Designing a nanobody against twitching motility protein PilT

Target PilT sequence: MTSSDVPTNPTVLNTTVLSNFSSIDRVDVLAGLSGICTVPVVREELEAGVADHPYLSPAVDAIDECIPVAPISETVANREAIVRGHLDPGEAQAFALADVHDGRLLTDDGDARSFSKEQGVTVVGSVGVLLAAIDAGRIDEPTANEWLTTWIDDFGYYVPYRDISEYR

Starting nanobody, numbered sequentially along the chain: QVQLVESGGGLVQAGGSLRLSCAASGFTFSSNIMGWYRQAPGKQRELVAAISTSGSTNYADFVEGRFTISRGNAKNTVYLQMNSLSVEDTAVYYCATYDVNTDGGDTFYWGQGTQVTVSS

Predicted structure:
Amino acid sequence: MTSSDVPTNPTVLNTTVLSNFSSIDRVDVLAGLSGICTVPVVREELEAGVADHPYLSPAVDAIDECIPVAPISETVANREAIVRGHLDPGEAQAFALADVHDGRLLTDDGDARSFSKEQGVTVVGSVGVLLAAIDAGRIDEPTANEWLTTWIDDFGYYVPYRDISEYR
Amino acid sequence: QVQLVESGGGLVQAGGSLRLSCAASGFTFSSNIMGWYRQAPGKQRELVAAISTSGSTNYADFVEGRFTISRGNAKNTVYLQMNSLSVEDTAVYYCATYDVNTDGGDTFYWGQGTQVTVSS
Repeated sequence: MTSSDVPTNPTVLNTTVLSNFSSIDRVDVLAGLSGICTVPVVREELEAGVADHPYLSPAVDAIDECIPVAPISETVANREAIVRGHLDPGEAQAFALADVHDGRLLTDDGDARSFSKEQGVTVVGSVGVLLAAIDAGRIDEPTANEWLTTWIDDFGYYVPYRDISEYR
Repeated sequence: QVQLVESGGGLVQAGGSLRLSCAASGFTFSSNIMGWYRQAPGKQRELVAAISTSGSTNYADFVEGRFTISRGNAKNTVYLQMNSLSVEDTAVYYCATYDVNTDGGDTFYWGQGTQVTVSS
């Protein structure tokens, strides 16, 4: 098998960002990103979580339909093994894919974000996705503010402002 | 490497005051949103106060009026002045930063926390 199954400069989804967009039933916003994919361990984490957290079902459905699961090469698996001491399993595999393929990691997890920055891997969180979607004209600011409010009030998202303009 | 080091916690009687400080390094302080969060035993971590790059402040409903967040950009330090403390304010307090435009992405970091204990 060739690396042609992994997008060039992939946008690699971790569980945290997928969960946020699943919670508002808007995983389609993620599916529209260039080079979008996830990794097998992230799929397993989401599938395991659905019983306790039914709002994760849209994310699992989207992985089955429009968000590819990247194959894990030996090179990626070796990198994953090295970073497992610093990152949880899904984060380690997603980070390793992004690192090996010169991609970016989409995660809201603070430890993963810090580690990725130290290693020179670009990291984007759910707020960053909202900003990019607004700039592309795919959503407007009132819509992003509604989603932020839902995440903060109903899902414990830690970000400090409900108004997306404060993050510019 | 981003570092956030909280200080100023401790034991205080109800009705008293404390001032928390957070020394920041490893990033451009003036370009980041700064915040304070807290976590009491058995509870979820919650926002206390935030201050944006423009100086715009946001306070949780439960602390507005008693606490004041400020930032000293020349000292790379964010402060939380806490007055009229009650037992319900007992928690570990965490400094946090959000980087709005670094390297085409965004980042969110936490410090290790400082304990605040309010006795009756």

All structures here are computer models, and the binding outcomes are predicted from them rather than measured.

1. Is the N101D+G104E variant predicted to bind more strongly than the starting design? Result: Yes, and it becomes the incumbent, the design that is built on. In the binder's CDR3 loop, position 101 has no steady contact before or after, while 104 trades a graze of target Val124 for grazes of Lys117 and Thr122. Neighbouring packing rearranges, but these faint contacts do not explain the gain.

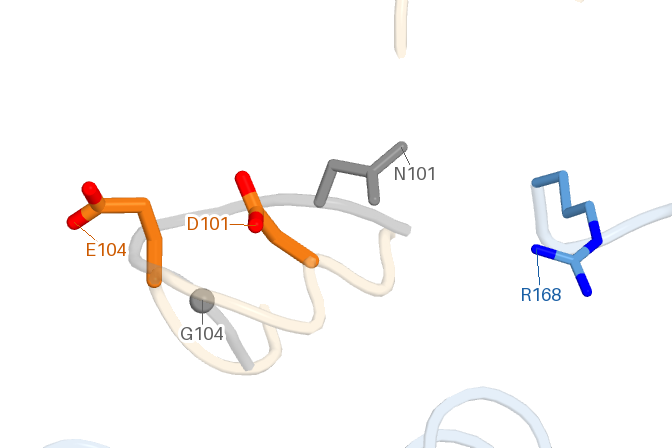
N101D+G104E with target Arg168, showing old side chains in gray, new ones in orange and target residues in blue. Dashes in these pictures mark polar contacts in a single prediction; a bond that most other predictions lack is treated as absent in the text.

2. Is D106S+F108I likely to harm binding? Result: Yes, a large loss is predicted. In CDR3, Asp106 forms a salt bridge with target Arg113 and hydrogen bonds to the Val123 and Gly125 backbone; serine keeps none of these. Binder Ile108 retains packing on target Tyr158 but loses Gly110 and Arg113, and the pose shifts. Either swap could be responsible.

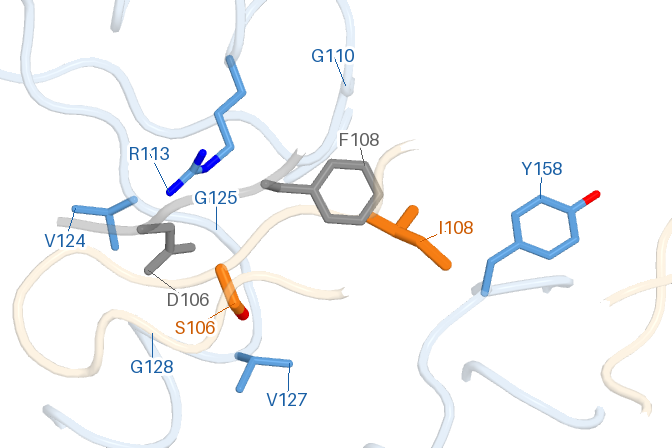
D106S+F108I with target Gly110, Arg113, Gly125 and Tyr158.

3. Is binding preserved, improved or reduced following I51T+T102Y+D103K? Result: Predicted binding improves, giving a new incumbent. Binder Thr102 only brushes target Gly128, Leu131, Ala132 and Asp135. Tyrosine packs along this helical patch and hydrogen-bonds to Asp135, while its backbone bonds to target Arg104. Its broad ring and polar tip probably help, though the swap is not isolated. Binder Thr51 loses a backbone bond to target Tyr161, and position 103 remains without steady contact.

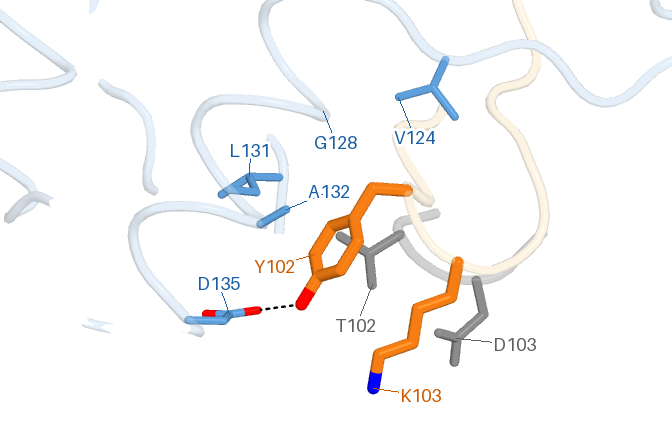
T102Y+D103K with target Gly128, Leu131, Ala132 and Asp135.

4. Is the Y102V+D106S variant predicted to bind more strongly? Result: No, far more weakly. Binder Val102 lets go of the helix that tyrosine covers, and Ser106 gives up the salt bridge to target Arg113 and the nearby backbone bonds. CDR3 plausibly loses two anchors at once.

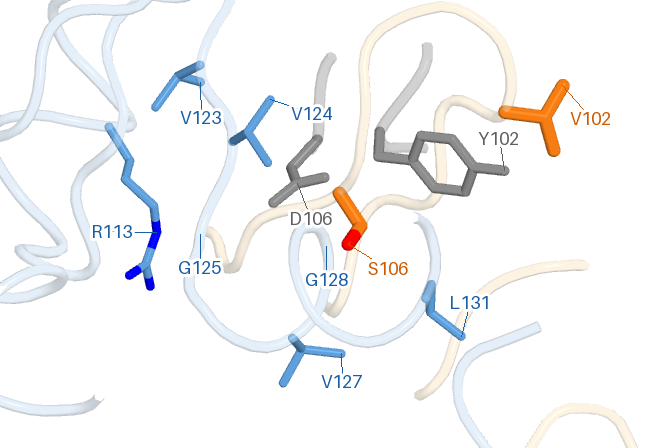
Y102V+D106S with target Arg113, Val123, Gly125 and Leu131.

5. Is E104T+Y109S likely to harm binding? Result: No, it is predicted to help, and becomes the incumbent. Binder position 104 skims target Thr122 either way. At 109, tyrosine's packing on target Ser114 and Glu118 gives way to a hydrogen bond with Ser114, and framework Trp110 gains one with target Asp111. A small hydroxyl may suit this polar helix, although removing the charge at 104 could also contribute.

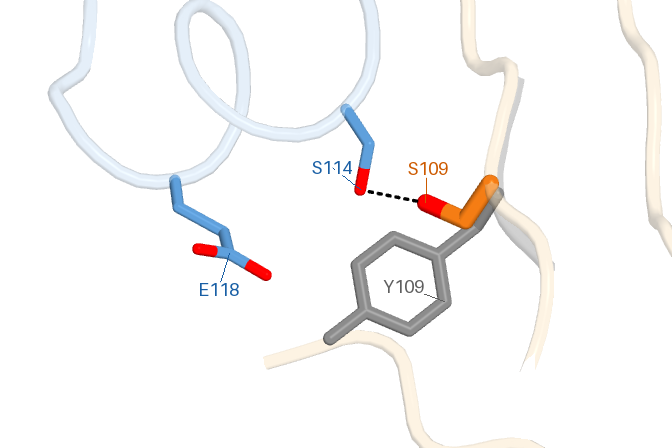
Y109S with target Ser114 and Glu118.

6. Does S54R+G105T preserve, improve or reduce binding? Result: Predicted binding falls sharply. In CDR2, Arg54 replaces serine's hydrogen bond to target Glu166 with a salt bridge and also bonds to Ser165. Binder Thr105 packs against target Lys117 and Thr122 and bonds to the Val123 backbone, where glycine only grazes. Binder Ser109 loses its hydrogen bond and Trp110 some packing, but the contacts do not readily explain so large a drop.

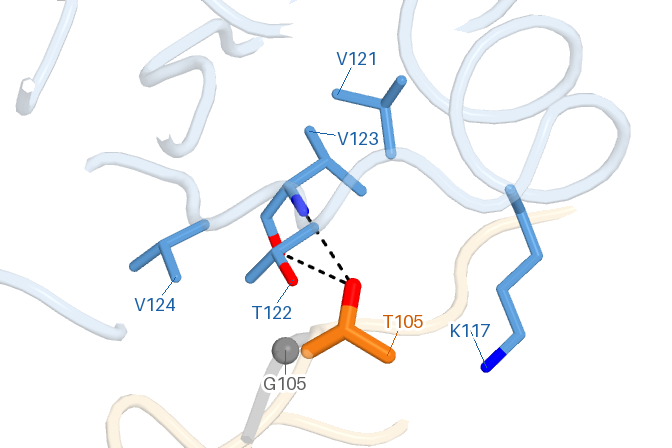
G105T with target Lys117, Thr122 and Val123.

7. Is the Y98V+D106I variant predicted to bind more strongly? Result: No, much more weakly. Binder Tyr98 hydrogen-bonds to target Arg113 and lies against it, Val159, Pro160 and Tyr167; valine retains only Pro160. Binder Ile106 finds packing on target Val127 and Tyr167 but cannot form a salt bridge, and the pose moves. The new hydrophobic contact apparently cannot repay the combined losses.

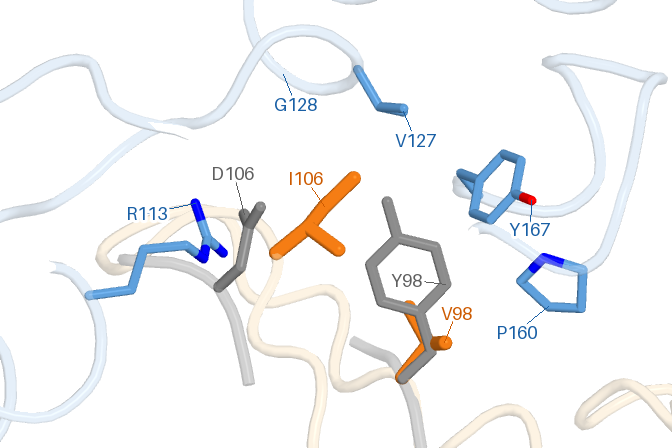
Y98V+D106I with target Arg113, Val127, Pro160 and Tyr167, the old binder overlaid on the new pose.

8. Is A50M+S52F+D106W likely to harm binding? Result: Yes, the predicted harm is severe, and the variant cannot be placed reliably. In the incumbent, small Ala50 and Ser52 lie against target Tyr161, and Asp106 pairs with target Arg113. Bulkier residues may crowd both sites, but there are no dependable new contacts to confirm it.

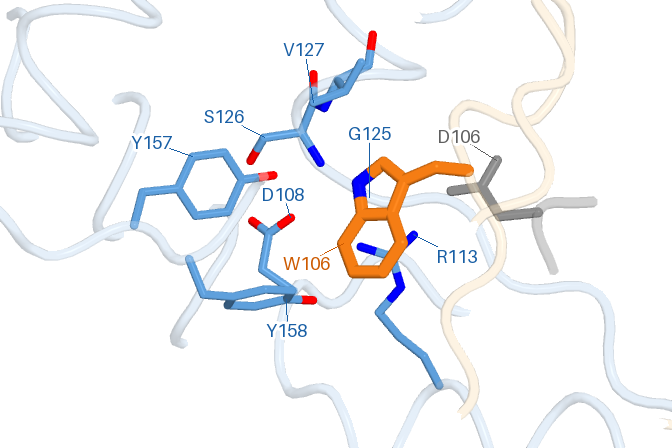
D106W with target Arg113, Gly125 and Tyr158, the variant overlaid on the earlier pose.

9. Is binding preserved, improved or reduced following D101N+Y102V? Result: It is predicted to be reduced. Binder position 101 loses only a faint touch on target Val124. Binder Val102 keeps target Gly128 but loses Leu131, Ala132, Asp135 and Arg104, making it the likelier cause. The steeper fall in step 4, on an earlier incumbent, hints that D106S carries its own cost.

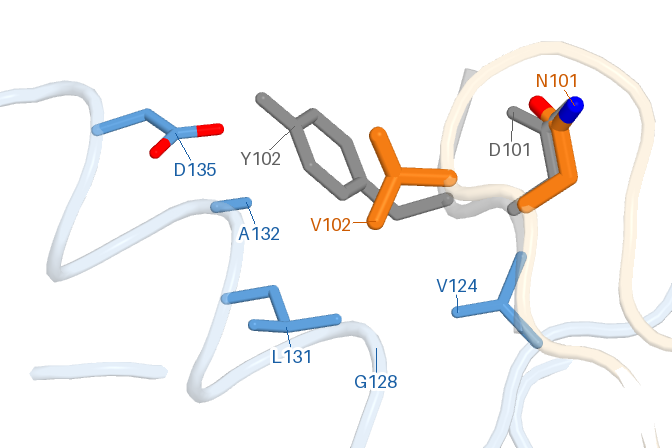
D101N+Y102V with target Val124, Gly128, Leu131 and Asp135.

10. Is the S52R+D101N variant predicted to bind more strongly? Result: No, more weakly. Binder Arg52 forms a salt bridge with target Glu166, where serine makes a hydrogen bond, but neighbouring Ala50 and Ser54 lose their bonds to target Tyr161 and Glu166, respectively. The long side chain may unsettle CDR2. Binder position 101 still grazes target Val124, yet its swap also appears in step 9 and may share the blame.

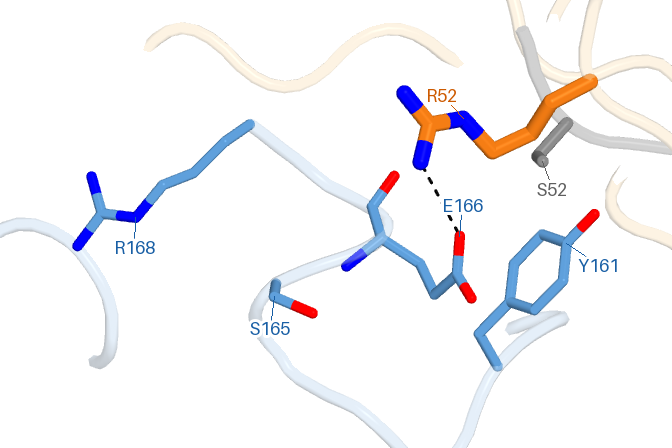
S52R with target Tyr161, Ser165 and Glu166.

11. Is V100A+Y102T likely to harm binding? Result: Yes, a large loss is expected. Binder Val100 rests against target Val127, Leu131 and Tyr167, whereas alanine reaches only Tyr167. Binder Thr102 keeps just target Gly128. Shrinking both side chains probably leaves this largely hydrophobic patch poorly covered.

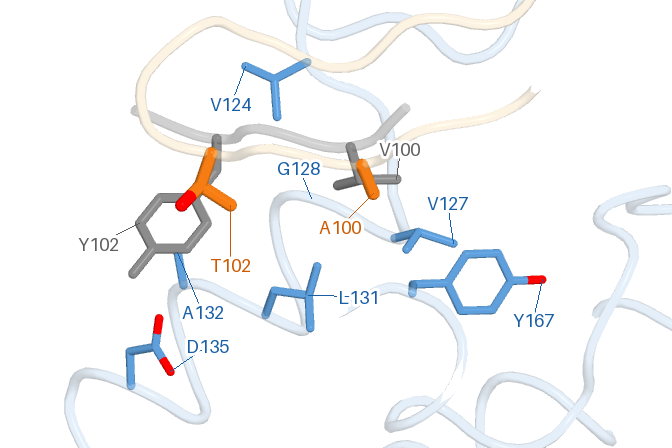
V100A+Y102T with target Val127, Leu131, Asp135 and Tyr167.

12. Does I33Y+V100F+D106L preserve, improve or reduce binding? Result: Predicted binding is greatly reduced, and no trustworthy arrangement emerges. In the incumbent, Ile33 of CDR1 touches target Tyr161 and Tyr167, and binder Val100 also meets Tyr167. Two added rings could overfill that space, while leucine removes the charge facing target Arg113. Their effects cannot be separated.

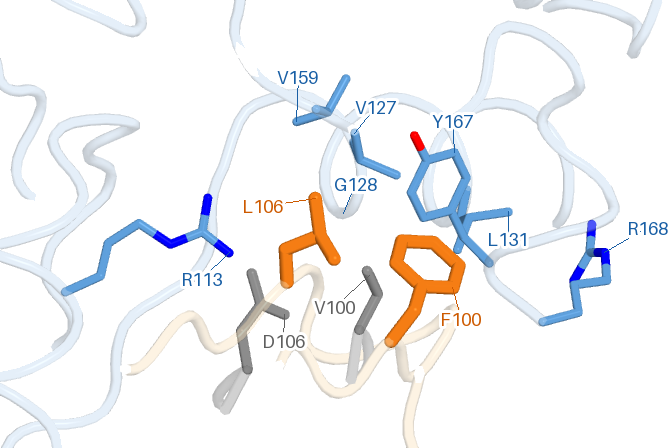
V100F+D106L with target Arg113, Val127, Leu131 and Tyr167, the variant overlaid on the earlier pose.

13. Is the S56P+Y98E+G105A variant predicted to bind more strongly? Result: No, far more weakly, and its placement is too uncertain to read contacts. Binder Ser56 bonds to target Tyr161 and Glu166, and proline lacks both its hydroxyl and its backbone NH. Glutamate removes the aromatic surface of binder Tyr98, and alanine restricts the lightly touching Gly105. Any of these might matter.

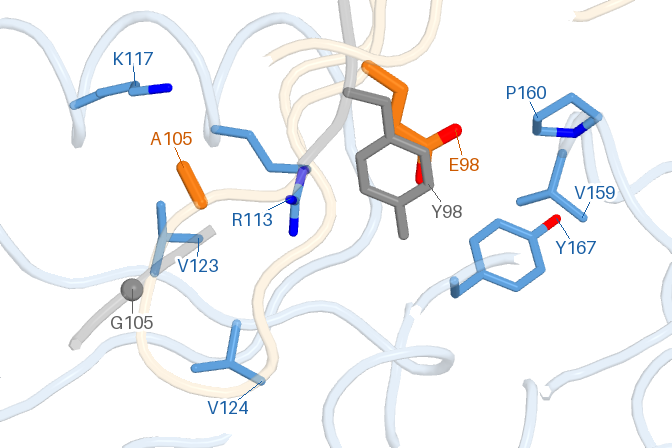
Y98E+G105A with target Arg113, Lys117, Pro160 and Tyr167.

14. Is T57W+V100Y likely to harm binding? Result: Yes, the predicted loss is large. Binder position 57 only skims target Tyr161 with either side chain. Binder Tyr100 keeps target Val127 and Tyr167 but loses Leu131, and binder Tyr98, Phe108 and Ser109 also shed contacts. This suggests that a ring fits poorly in valine's place.

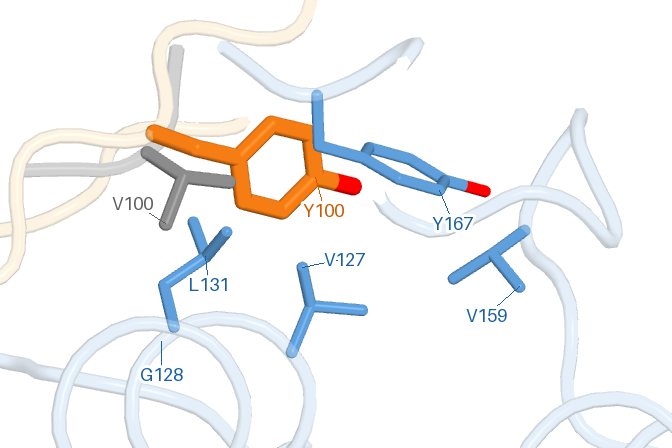
V100Y with target Val127, Leu131 and Tyr167.

15. Is binding preserved, improved or reduced following V100Y+Y102L? Result: It is predicted to drop steeply. Here binder Tyr100 meets target Gly128 and Leu131 but leaves Val127 and Tyr167. Binder Leu102 retains only target Ala132 and has no hydroxyl to offer Asp135. Hydrophobicity alone seems insufficient without matching shape.

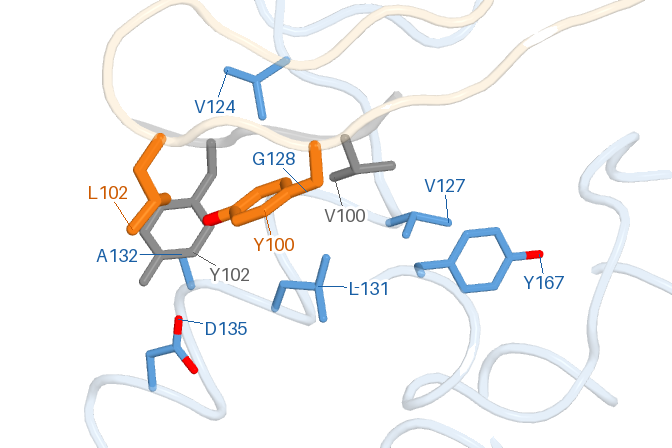
V100Y+Y102L with target Gly128, Leu131, Ala132 and Asp135.

16. Is the S56Y+N58P variant predicted to bind more strongly? Result: No, much more weakly. In CDR2, Tyr56 adds packing on target Tyr161 but forfeits the bond to Glu166. Binder Pro58 lies against target Pro160 and Tyr161 without asparagine's bond to the Pro160 backbone. Binder Ala50 and Ser109 also lose hydrogen bonds, which the added packing apparently cannot replace.

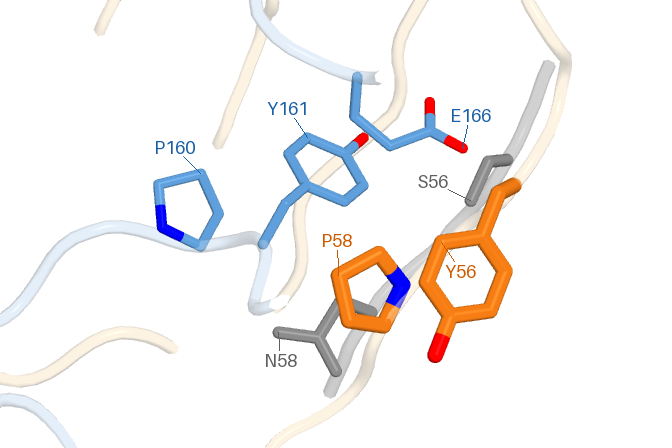
S56Y+N58P with target Pro160, Tyr161 and Glu166.

The best design is the incumbent from step 5. It carries I51T+N101D+T102Y+D103K+G104T+Y109S and is predicted to bind far better than the start.

Final sequence: QVQLVESGGGLVQAGGSLRLSCAASGFTFSSNIMGWYRQAPGKQRELVAATSTSGSTNYADFVEGRFTISRGNAKNTVYLQMNSLSVEDTAVYYCATYDVDYKTGDTFSWGQGTQVTVSS

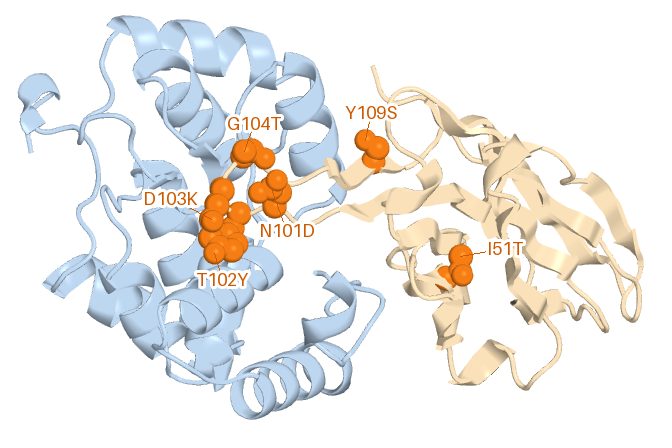
The final complex, with the target pale blue, the binder pale orange and side chains that differ from the start as orange spheres.

Because every step combines swaps, individual preferences are inferences. In CDR3, the predictions favor acidic Asp106 opposite target Arg113, aromatic Tyr98 and Phe108 around that arginine, and compact, hydrophobic Val100 against target Val127, Leu131 and Tyr167. They also favor Tyr102 reaching target Asp135 and small, polar Ser109 beside target Ser114.

In CDR2, they favor small Ala50 and hydrogen-bonding Ser52, Ser54, Ser56 and Asn58 around target Pro160, Tyr161 and Glu166, with binder Ile33, Tyr37, Leu47 and Trp110 completing the interface. They argue against replacing binder Asp106 or Gly105, resizing Val100, shrinking Tyr98 or Tyr102, and putting bulky residues or proline into CDR2, even where a new salt bridge forms.